# Nanobody designs against a Reinekea DNA-deoxyinosine glycosylase

The target was DNA-deoxyinosine glycosylase from Reinekea, or possibly one domain of it.

Target sequence: MSDLIQSFSVASGKAPTTLILGSIPGVASLEASQYYAHPRNAFWPIVCAYYGIDINQDYNVRLEQLNQNGVALWDVLKNAERKGSLDSAIKKHSIIANPIDQWLATQERVKKILLNGGTAKKEFMRHFASYIKNRDIDVIACPSTSPAYAAMRFEEKQQRWHAALSKC

Starting nanobody binder, numbered sequentially: QVQLQESGGGLVQAGGSLRLSCAASGSTSSINVMGWYRQAPGKQRELVAAISSGGITDYANSVKGRFTISRDNAANTVYLQMNSLKPEDTAVYYCNVLALYRGRPAKEYWGQGTQVTVSS

Modelled complex:
């Protein structure tokens, strides 16, 4: 039996410069109502180390501090059917994308989009490639922070993410 | 750098209980996820349980309902309460932590391991 999954709304401060996109929330994130909540997800360690954010603060405080650094969080998919927690279990006919192009049109300072994992990359390009090709926005694919992506060690994921975060 | 001190392993009869602990010490701004992995002879190291600083847990299916992970954030110490132990739980148990540093990349640390042996 598959579940209908609905992603969270965009989490942003007033004038973001960077948008980070996952594909759709995993089970732990849905249960906690938090982006990247799985305890072994590398996302929060990586961004907290980069921006000097105390990771042990409550989620809402960590998120606010990330937003204050110009980083907005969202997912490419608004709705999808999925059996379990893996992106590979997403039923393709069920996919509805978030209106990222409409949001970006209101966000003059966003110059960089980081795509968290292969599904986010694939789906973003499928839905938004035409929109971004005439825009001055860097789109950077990053290794998945999901614990399911075990082929890459944490230190290499961190190095690649920190390089993407630092790119002007 | 972080040093990990594991304790609580040993020999126990099937159906018994053990409590492992692992204290993290040294220079760090904070400790993020703490967890336990295990490795039996001839097998790959596998996750047993992990816990975030906020108390969100992750358990291997083989231990759900029998093992409980907890942590004391003030002491930077993680515990594994192992109940209803089975011979299949026999392994070296390793503590694992992810340490964050101000202005530097986060770093993963592993303990030396503590033996748990469950006899029938």
């Amino acid at each position: 039996m598959s579940d209908l999954i609905q992603s969270f709304s965009v989490a942003s401060g007033k004038a973001p410069t960077t948008l980070i996109l996952g594909s759709i929330p995993g089970v732990a994130s849905l249960e906690a109502s938090q982006y990247y909540a799985h305890p072994r997800n590398a996302f929060w360690p990586i961004v907290c180390a980069y921006y000097g954010i105390d990771i042990n603060q409550d989620y809402n405080v960590r998120l606010e501090q990330l937003n204050q650094n110009g980083v907005a969080l969202w997912d490419v998919l608004k709705n999808a059917e999925r059996k379990g927690s893996l992106d590979s279990a997403i039923k393709k006919h069920s996919i509805i994308a978030n209106p990222i192009d409409q949001w970006l049109a209101t966000q003059e300072r966003v110059k960089k989009i980081l795509l968290n994992g292969g599904t986010a990359k694939k789906e973003f390009m499928r839905h938004f490639a035409s929109y971004i090709k005439n825009r001055d926005i860097d789109v950077i694919a990053c290794p998945s922070t999901s614990p399911a992506y075990a082929a890459m060690r944490f230190e290499e994921k961190q190095q690649r993410w920190h390089a993407a975060l630092s790119k002007c | 750098q972080v040093q990990l001190q594991e304790s609580g392993g040993g020999l126990v009869q099937a159906g018994g209980s053990l409590r492992l602990s692992c204290a993290a010490s040294g220079s760090t701004s904070s400790i993020n996820v703490m967890g336990w992995y295990r490795q039996a002879p001839g097998k790959q190291r596998e996750l047993v349980a992990a816990i975030s600083s906020g108390g969100i847990t992750d358990y291997a299916n083989s231990v759900k309902g029998r093992f409980t992970i907890s942590r004391d954030n003030a002491a930077n110490t993680v515990y594994l309460q192992m109940n209803s132990l089975k011979p299949e739980d026999t392994a070296v148990y390793y503590c694992n932590v992810l340490a964050l540093y101000r202005g530097r990349p986060a770093k993963e640390y592993w303990g030396q391991g503590t033996q748990v042996t469950v006899s029938s």

Nothing was tested in the laboratory; all structures and effects on binding are a model's predictions.

## 1. Position 28

Changing the binder's T to V at position 28, in CDR1, left the ranking about level. Neither side chain made steady contact with the target, so trading a hydroxyl for a methyl probably mattered little. The starting design remained the current lead.

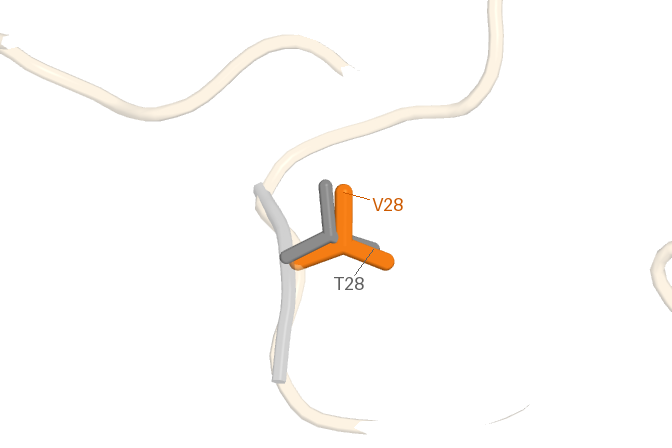
T to V at position 28, with no target residue near enough to draw; close-ups show old side chains gray, new ones orange and target residues blue. These views use one predicted model apiece and draw its polar contacts as dashes; the discussion ignores those that don't recur across predictions.

## 2. Position 31

The mutant with I to V at position 31, in CDR1, ranked worse and was dropped. The backbone of I31 had hydrogen-bonded to target N56, which V31 only grazed. Valine offers the same backbone groups, so the smaller side chain may have let the loop shift.

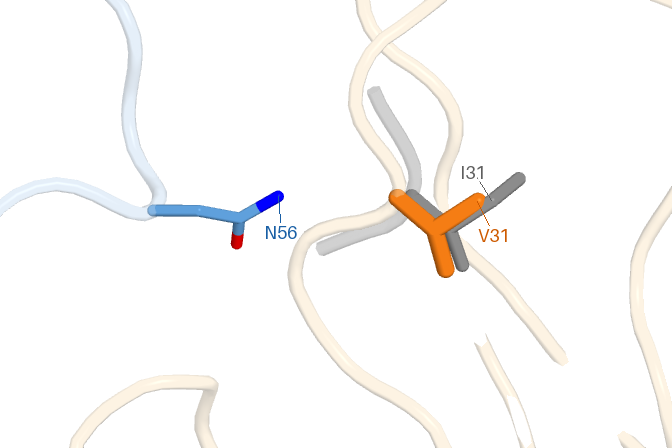
I to V at position 31, with target N56.

## 3. Position 106

Substituting A to Q at position 106, in CDR3, was expected to hurt greatly and was rejected. A106 had rested against target F154 while its backbone hydrogen-bonded to target Q158. The mutant could not be placed reliably, perhaps because glutamine was too long for a spot where the backbone lay so close to the target.

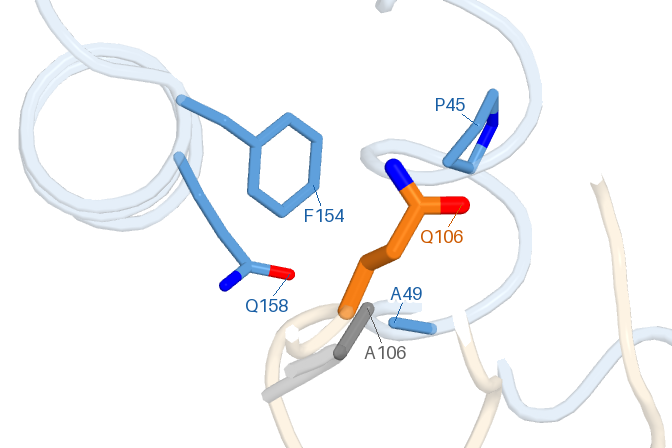
A to Q at position 106, laid onto the earlier pose, with target P45, A49, F154 and Q158.

## 4. Positions 32 and 56

Together, N to Y at position 32 (CDR1) and I to V at position 56 (CDR2) ranked better, and this mutant became the current lead. N32 had packed against target I55, whereas Y32 also reached target P45. V56 kept the isoleucine's contact with target P39, and binder S30 gained a hydrogen bond to target N56. An aromatic ring suits the nonpolar P45 and I55, but neither substitution was tried alone.

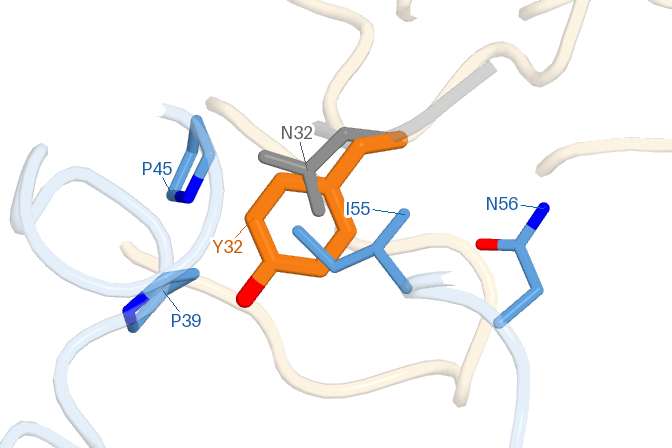
N to Y at position 32, with target P39, P45, I55 and N56.

## 5. Position 30

S to R at position 30, in CDR1, was computed to be unfavorable, so serine stayed. The arginine lay against target D54 and formed a salt bridge with it, but gave up the serine's hydrogen bond to target N56. The charge pair apparently did not repay that loss.

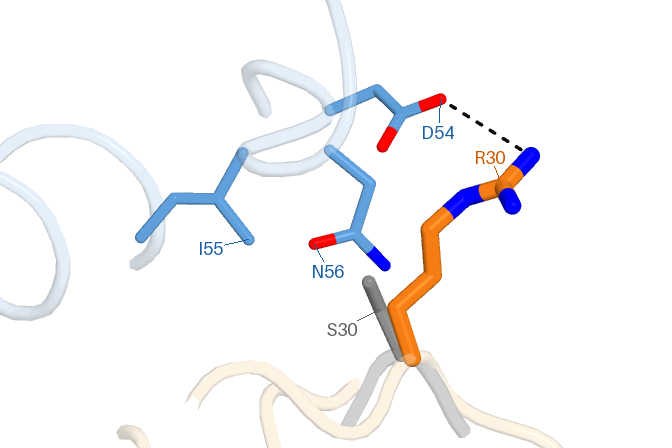
S to R at position 30, with target D54, I55 and N56.

## 6. Position 29

With S to W at position 29, in CDR1, the mutant ranked higher and took over as the current lead. Serine had made no lasting contact, while tryptophan lay across target loop residues G52, I53 and D54. Binder P105 also settled against target Q158, although binder S30 lost its hydrogen bond to target N56. The broad ring likely helped by covering more of the loop.

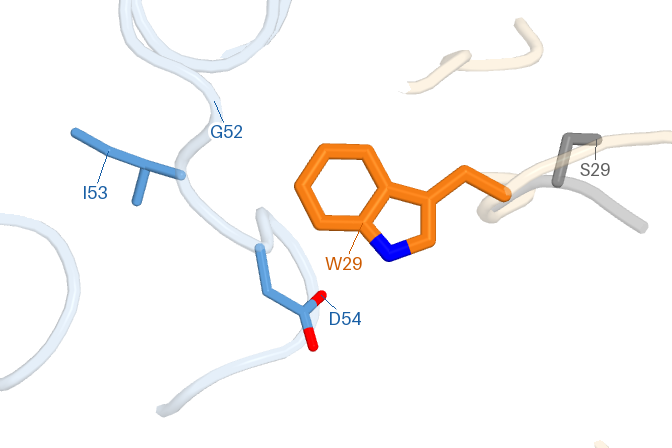
S to W at position 29, with target G52, I53 and D54.

## 7. Positions 32, 100 and 108

This mutant combined Y to G at position 32 with two CDR3 substitutions, L to F at position 100 and E to R at position 108. It ranked far lower and was discarded.

The binder adopted a different pose. G32 lost the tyrosine's packing on target P45 and I55 and only brushed target A49. F100 covered target P45, C48, A49 and I55, where leucine had covered I55. Binder residue 108 went from the edge of target F154 and E155 to the edge of D54. Losing the tyrosine ring may have unseated the binder, though no single substitution could be blamed.

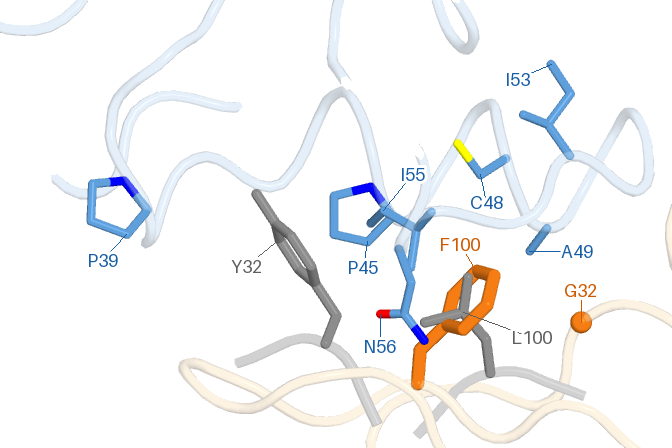
L to F at position 100 and Y to G at position 32, with target P39, P45, C48, A49 and I55.

## 8. Positions 57 and 106

Pairing T to L at position 57 (CDR2) with A to T at position 106 was predicted to diminish binding sharply, and neither was kept. Binder residue 57 only skimmed target P39 in both forms. T106 retained the alanine's contacts with target F154 and Q158 and added a hydrogen bond to the backbone of target P45. These contacts did not explain the drop, though crowding at position 106 was possible.

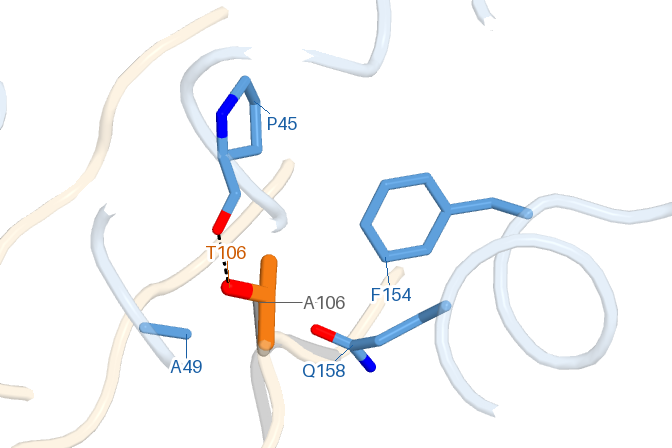
A to T at position 106, with target P45, A49, F154 and Q158.

## 9. Positions 32, 53 and 58

Y to Q at position 32, with S to I at position 53 and D to E at position 58 in CDR2, ranked far worse and was set aside. No dependable pose emerged. In the current lead, Y32 packed against target P45 and I55, S53 hydrogen-bonded to target N56, and D58 formed a hydrogen bond to target H38 and a salt bridge to target R40. Removing a ring, removing a hydroxyl or lengthening the acid could each have contributed.

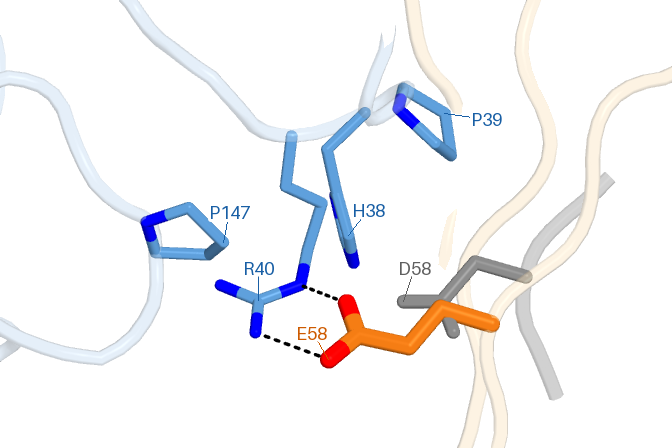
D to E at position 58, with target H38, P39, R40 and P147.

## 10. Positions 32 and 53

The combination of Y to D at position 32 and S to T at position 53 was computed to be highly unfavorable, and the current lead stood. The binding arrangement was too uncertain to read. Aspartate plausibly suited target P45 and I55 poorly, and threonine's extra methyl may have disturbed the hydrogen bond from binder residue 53 to target N56.

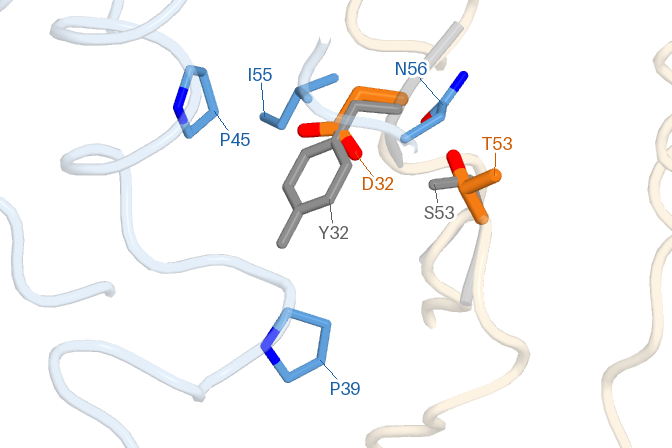
Y to D at position 32 and S to T at position 53, laid onto the earlier pose, with target P39, P45, I55 and N56.

## 11. Positions 29, 32 and 106

A mutant carrying W to L at position 29, Y to V at position 32 and A to I at position 106 ranked much lower and was not retained. The model found no convincing placement for it. Smaller side chains had replaced the rings covering target G52 to D54, P45 and I55, while a bulkier one had replaced the alanine beside target F154. Keeping all three positions hydrophobic was evidently not enough.

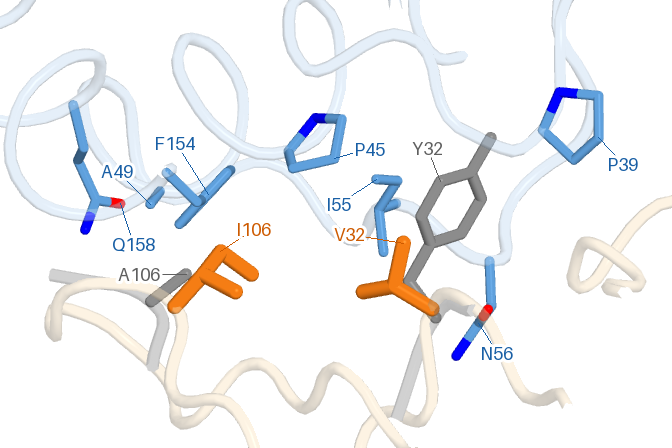
A to I at position 106 and Y to V at position 32, with target P45, A49, I55, F154 and Q158.

## 12. Position 33

V to Y at position 33, in CDR1, was expected to hurt, so valine remained. Despite its size, tyrosine made only the same marginal contact with target P39. Elsewhere, binder E108 gained a backbone hydrogen bond to target E155, but the two negative charges also came close, which may have outweighed it.

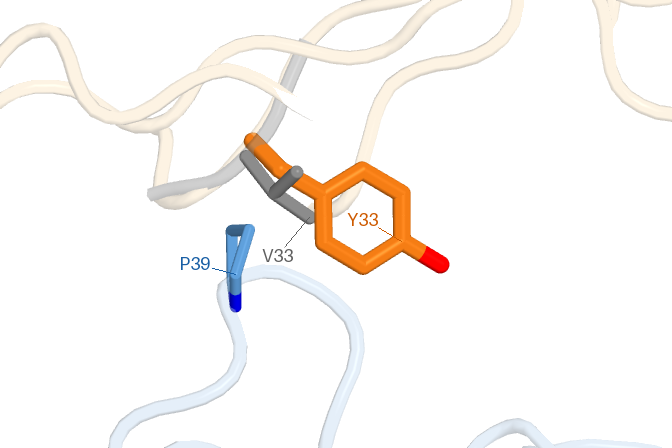
V to Y at position 33, with target P39.

## 13. Position 30

S to R at position 30, now beside W29, was predicted to boost binding and gave a new current lead. S30 had been only in faint contact with target I55 and N56. R30 packed against target D54 and N56 and formed a salt bridge to D54, while binder L100 gained contact with target C48. Unlike in mutant 5, serine had no hydrogen bond left to lose, which probably explained the reversal.

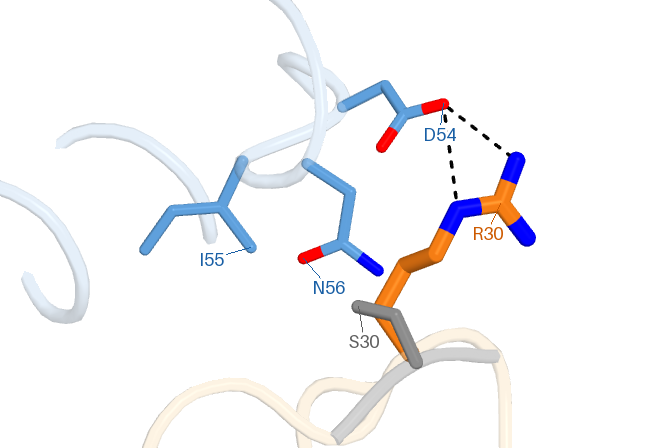
S to R at position 30, with target D54, I55 and N56.

## 14. Position 33

The substitution V to T at position 33 ranked about the same and was not adopted. Valine had scarcely reached target P39, whereas the similarly sized threonine hydrogen-bonded to its backbone. Binder S52 also packed against that proline. The new bond may only have offset the cost of taking a hydroxyl out of water.

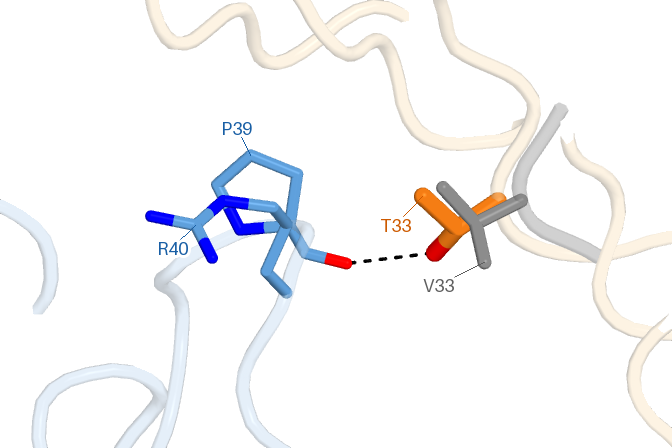
V to T at position 33, with target P39 and R40.

## 15. Positions 33, 56 and 105

Combining V to T at position 33, V to I at position 56 and P to H at position 105 (CDR3) ranked better, and all three entered the current lead.

T33 both hydrogen-bonded to the backbone of target P39 and packed against that residue, as binder S52 and D58 now packed there too. The restored I56 exchanged valine's firm contact with P39 for light ones with target A32, Q34, A37 and P39. H105, like proline, grazed target Q158 and H162, and it also brushed target A49. Since T33 alone had been neutral, the gain seemed to need at least one other substitution, perhaps through a closer fit around P39.

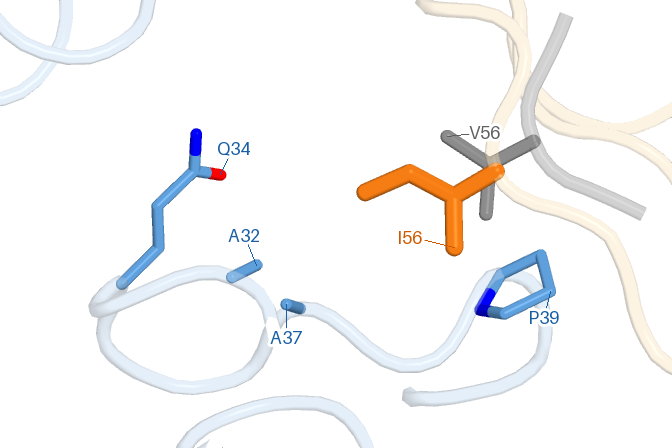
V to I at position 56, with target A32, Q34, A37 and P39.

## 16. Position 105

H to Y at position 105 made no appreciable difference to the ranking, and histidine was kept. Both rings only skirted target A49, Q158 and H162, consistent with a peripheral position that tolerated either.

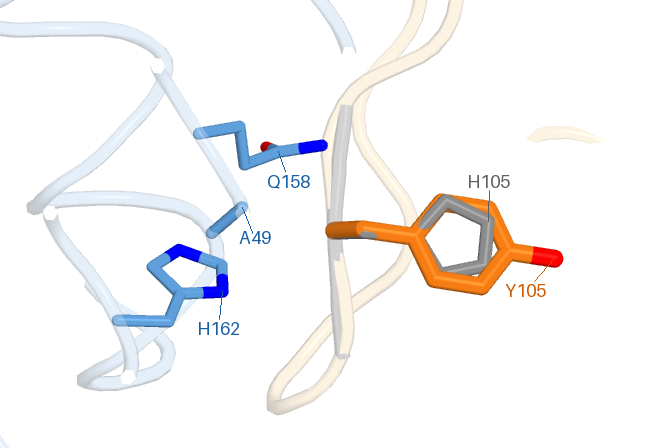
H to Y at position 105, with target A49, Q158 and H162.

## 17. Positions 105 and 106

H to D at position 105 plus A to M at position 106 was expected to hurt severely, and the current lead held. D105 pressed against target Q158, which histidine had merely brushed. M106 kept the alanine's contacts and added target P45 and A49. However, binder W29 lost its packing on target G52, I53 and D54. Extra bulk under CDR3 may have tilted CDR1 away, although the aspartate could also have contributed.

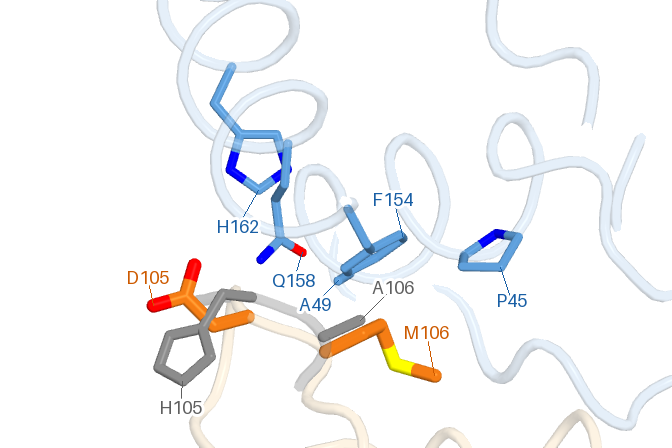
A to M at position 106 and H to D at position 105, with target P45, A49, F154, Q158 and H162.

## 18. Positions 33 and 58

With T to I at position 33 and D to E at position 58, the mutant ranked far worse and was rejected. I33 still touched target P39 but had no hydroxyl for the hydrogen bond. E58 kept the salt bridge to target R40 but lost the aspartate's hydrogen bond to target H38 and its packing on H38 and P39. Binder R30, A50 and S52 also lost contact with target N56, R40 and P39, respectively. Preserving the charge was not enough, possibly because the two larger side chains loosened the fit.

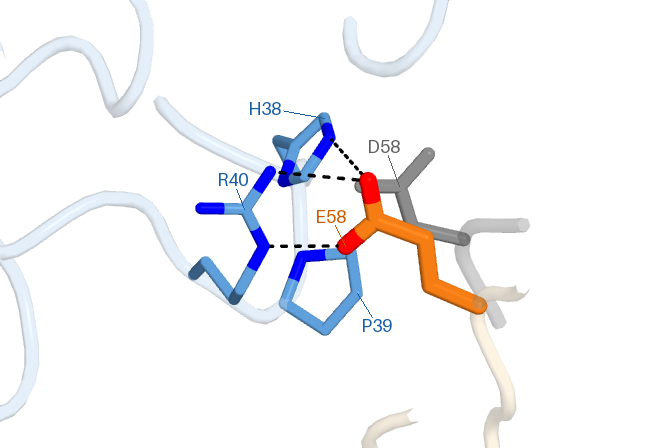
D to E at position 58, with target H38, P39 and R40.

## Final design and what the predictions favor

Mutant 15 was the best design overall, ranking far better than the start with a confidently predicted interface. It differed from the start by W29, R30, Y32, T33 and H105.

Final sequence: QVQLQESGGGLVQAGGSLRLSCAASGSTWRIYTMGWYRQAPGKQRELVAAISSGGITDYANSVKGRFTISRDNAANTVYLQMNSLKPEDTAVYYCNVLALYRGRHAKEYWGQGTQVTVSS

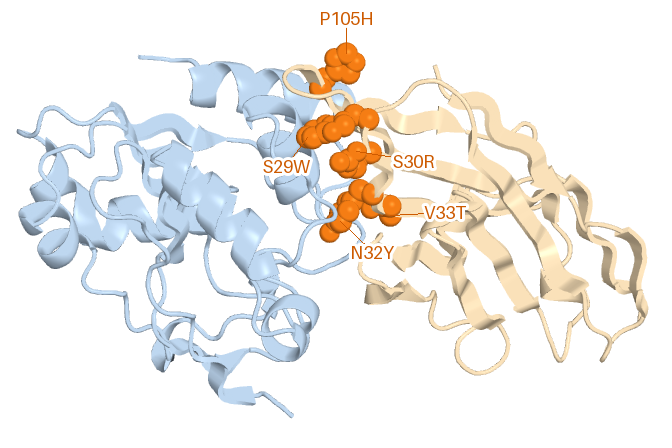
The final complex, with the target pale blue, the binder pale orange and side chains that differ from the start as orange spheres.

Along the target loop from G52 to N56, the predictions favored a broad aromatic at binder position 29 and serine's hydroxyl at 53. Arginine at 30, paired with target D54, helped only once W29 was present. Shortening binder I31 to valine was unfavorable.

The helical face at target P45, C48, A49 and F154, together with neighboring I55, was covered by binder Y32, L98 and L100. The backbones of binder G103 and R104 hydrogen-bonded to target A49, and that of A106 to target Q158. The predictions favored keeping tyrosine at 32 and alanine at 106: every mutant that replaced either ranked far worse, though only A to Q at position 106 was tried alone.

Around target H38, P39 and R40, the preferred arrangement had compact binder side chains: T33 and S52 at the proline and D58 bridging to H38 and R40, with L47 and A50 also against the arginine. Binder positions 28 and 105 tolerated valine and tyrosine, respectively, while binder E108 remained near the like charge of target E155. The predictions argued against bulk at binder positions 33 and 106, a longer acid at 58, and contacts gained at the expense of existing ones.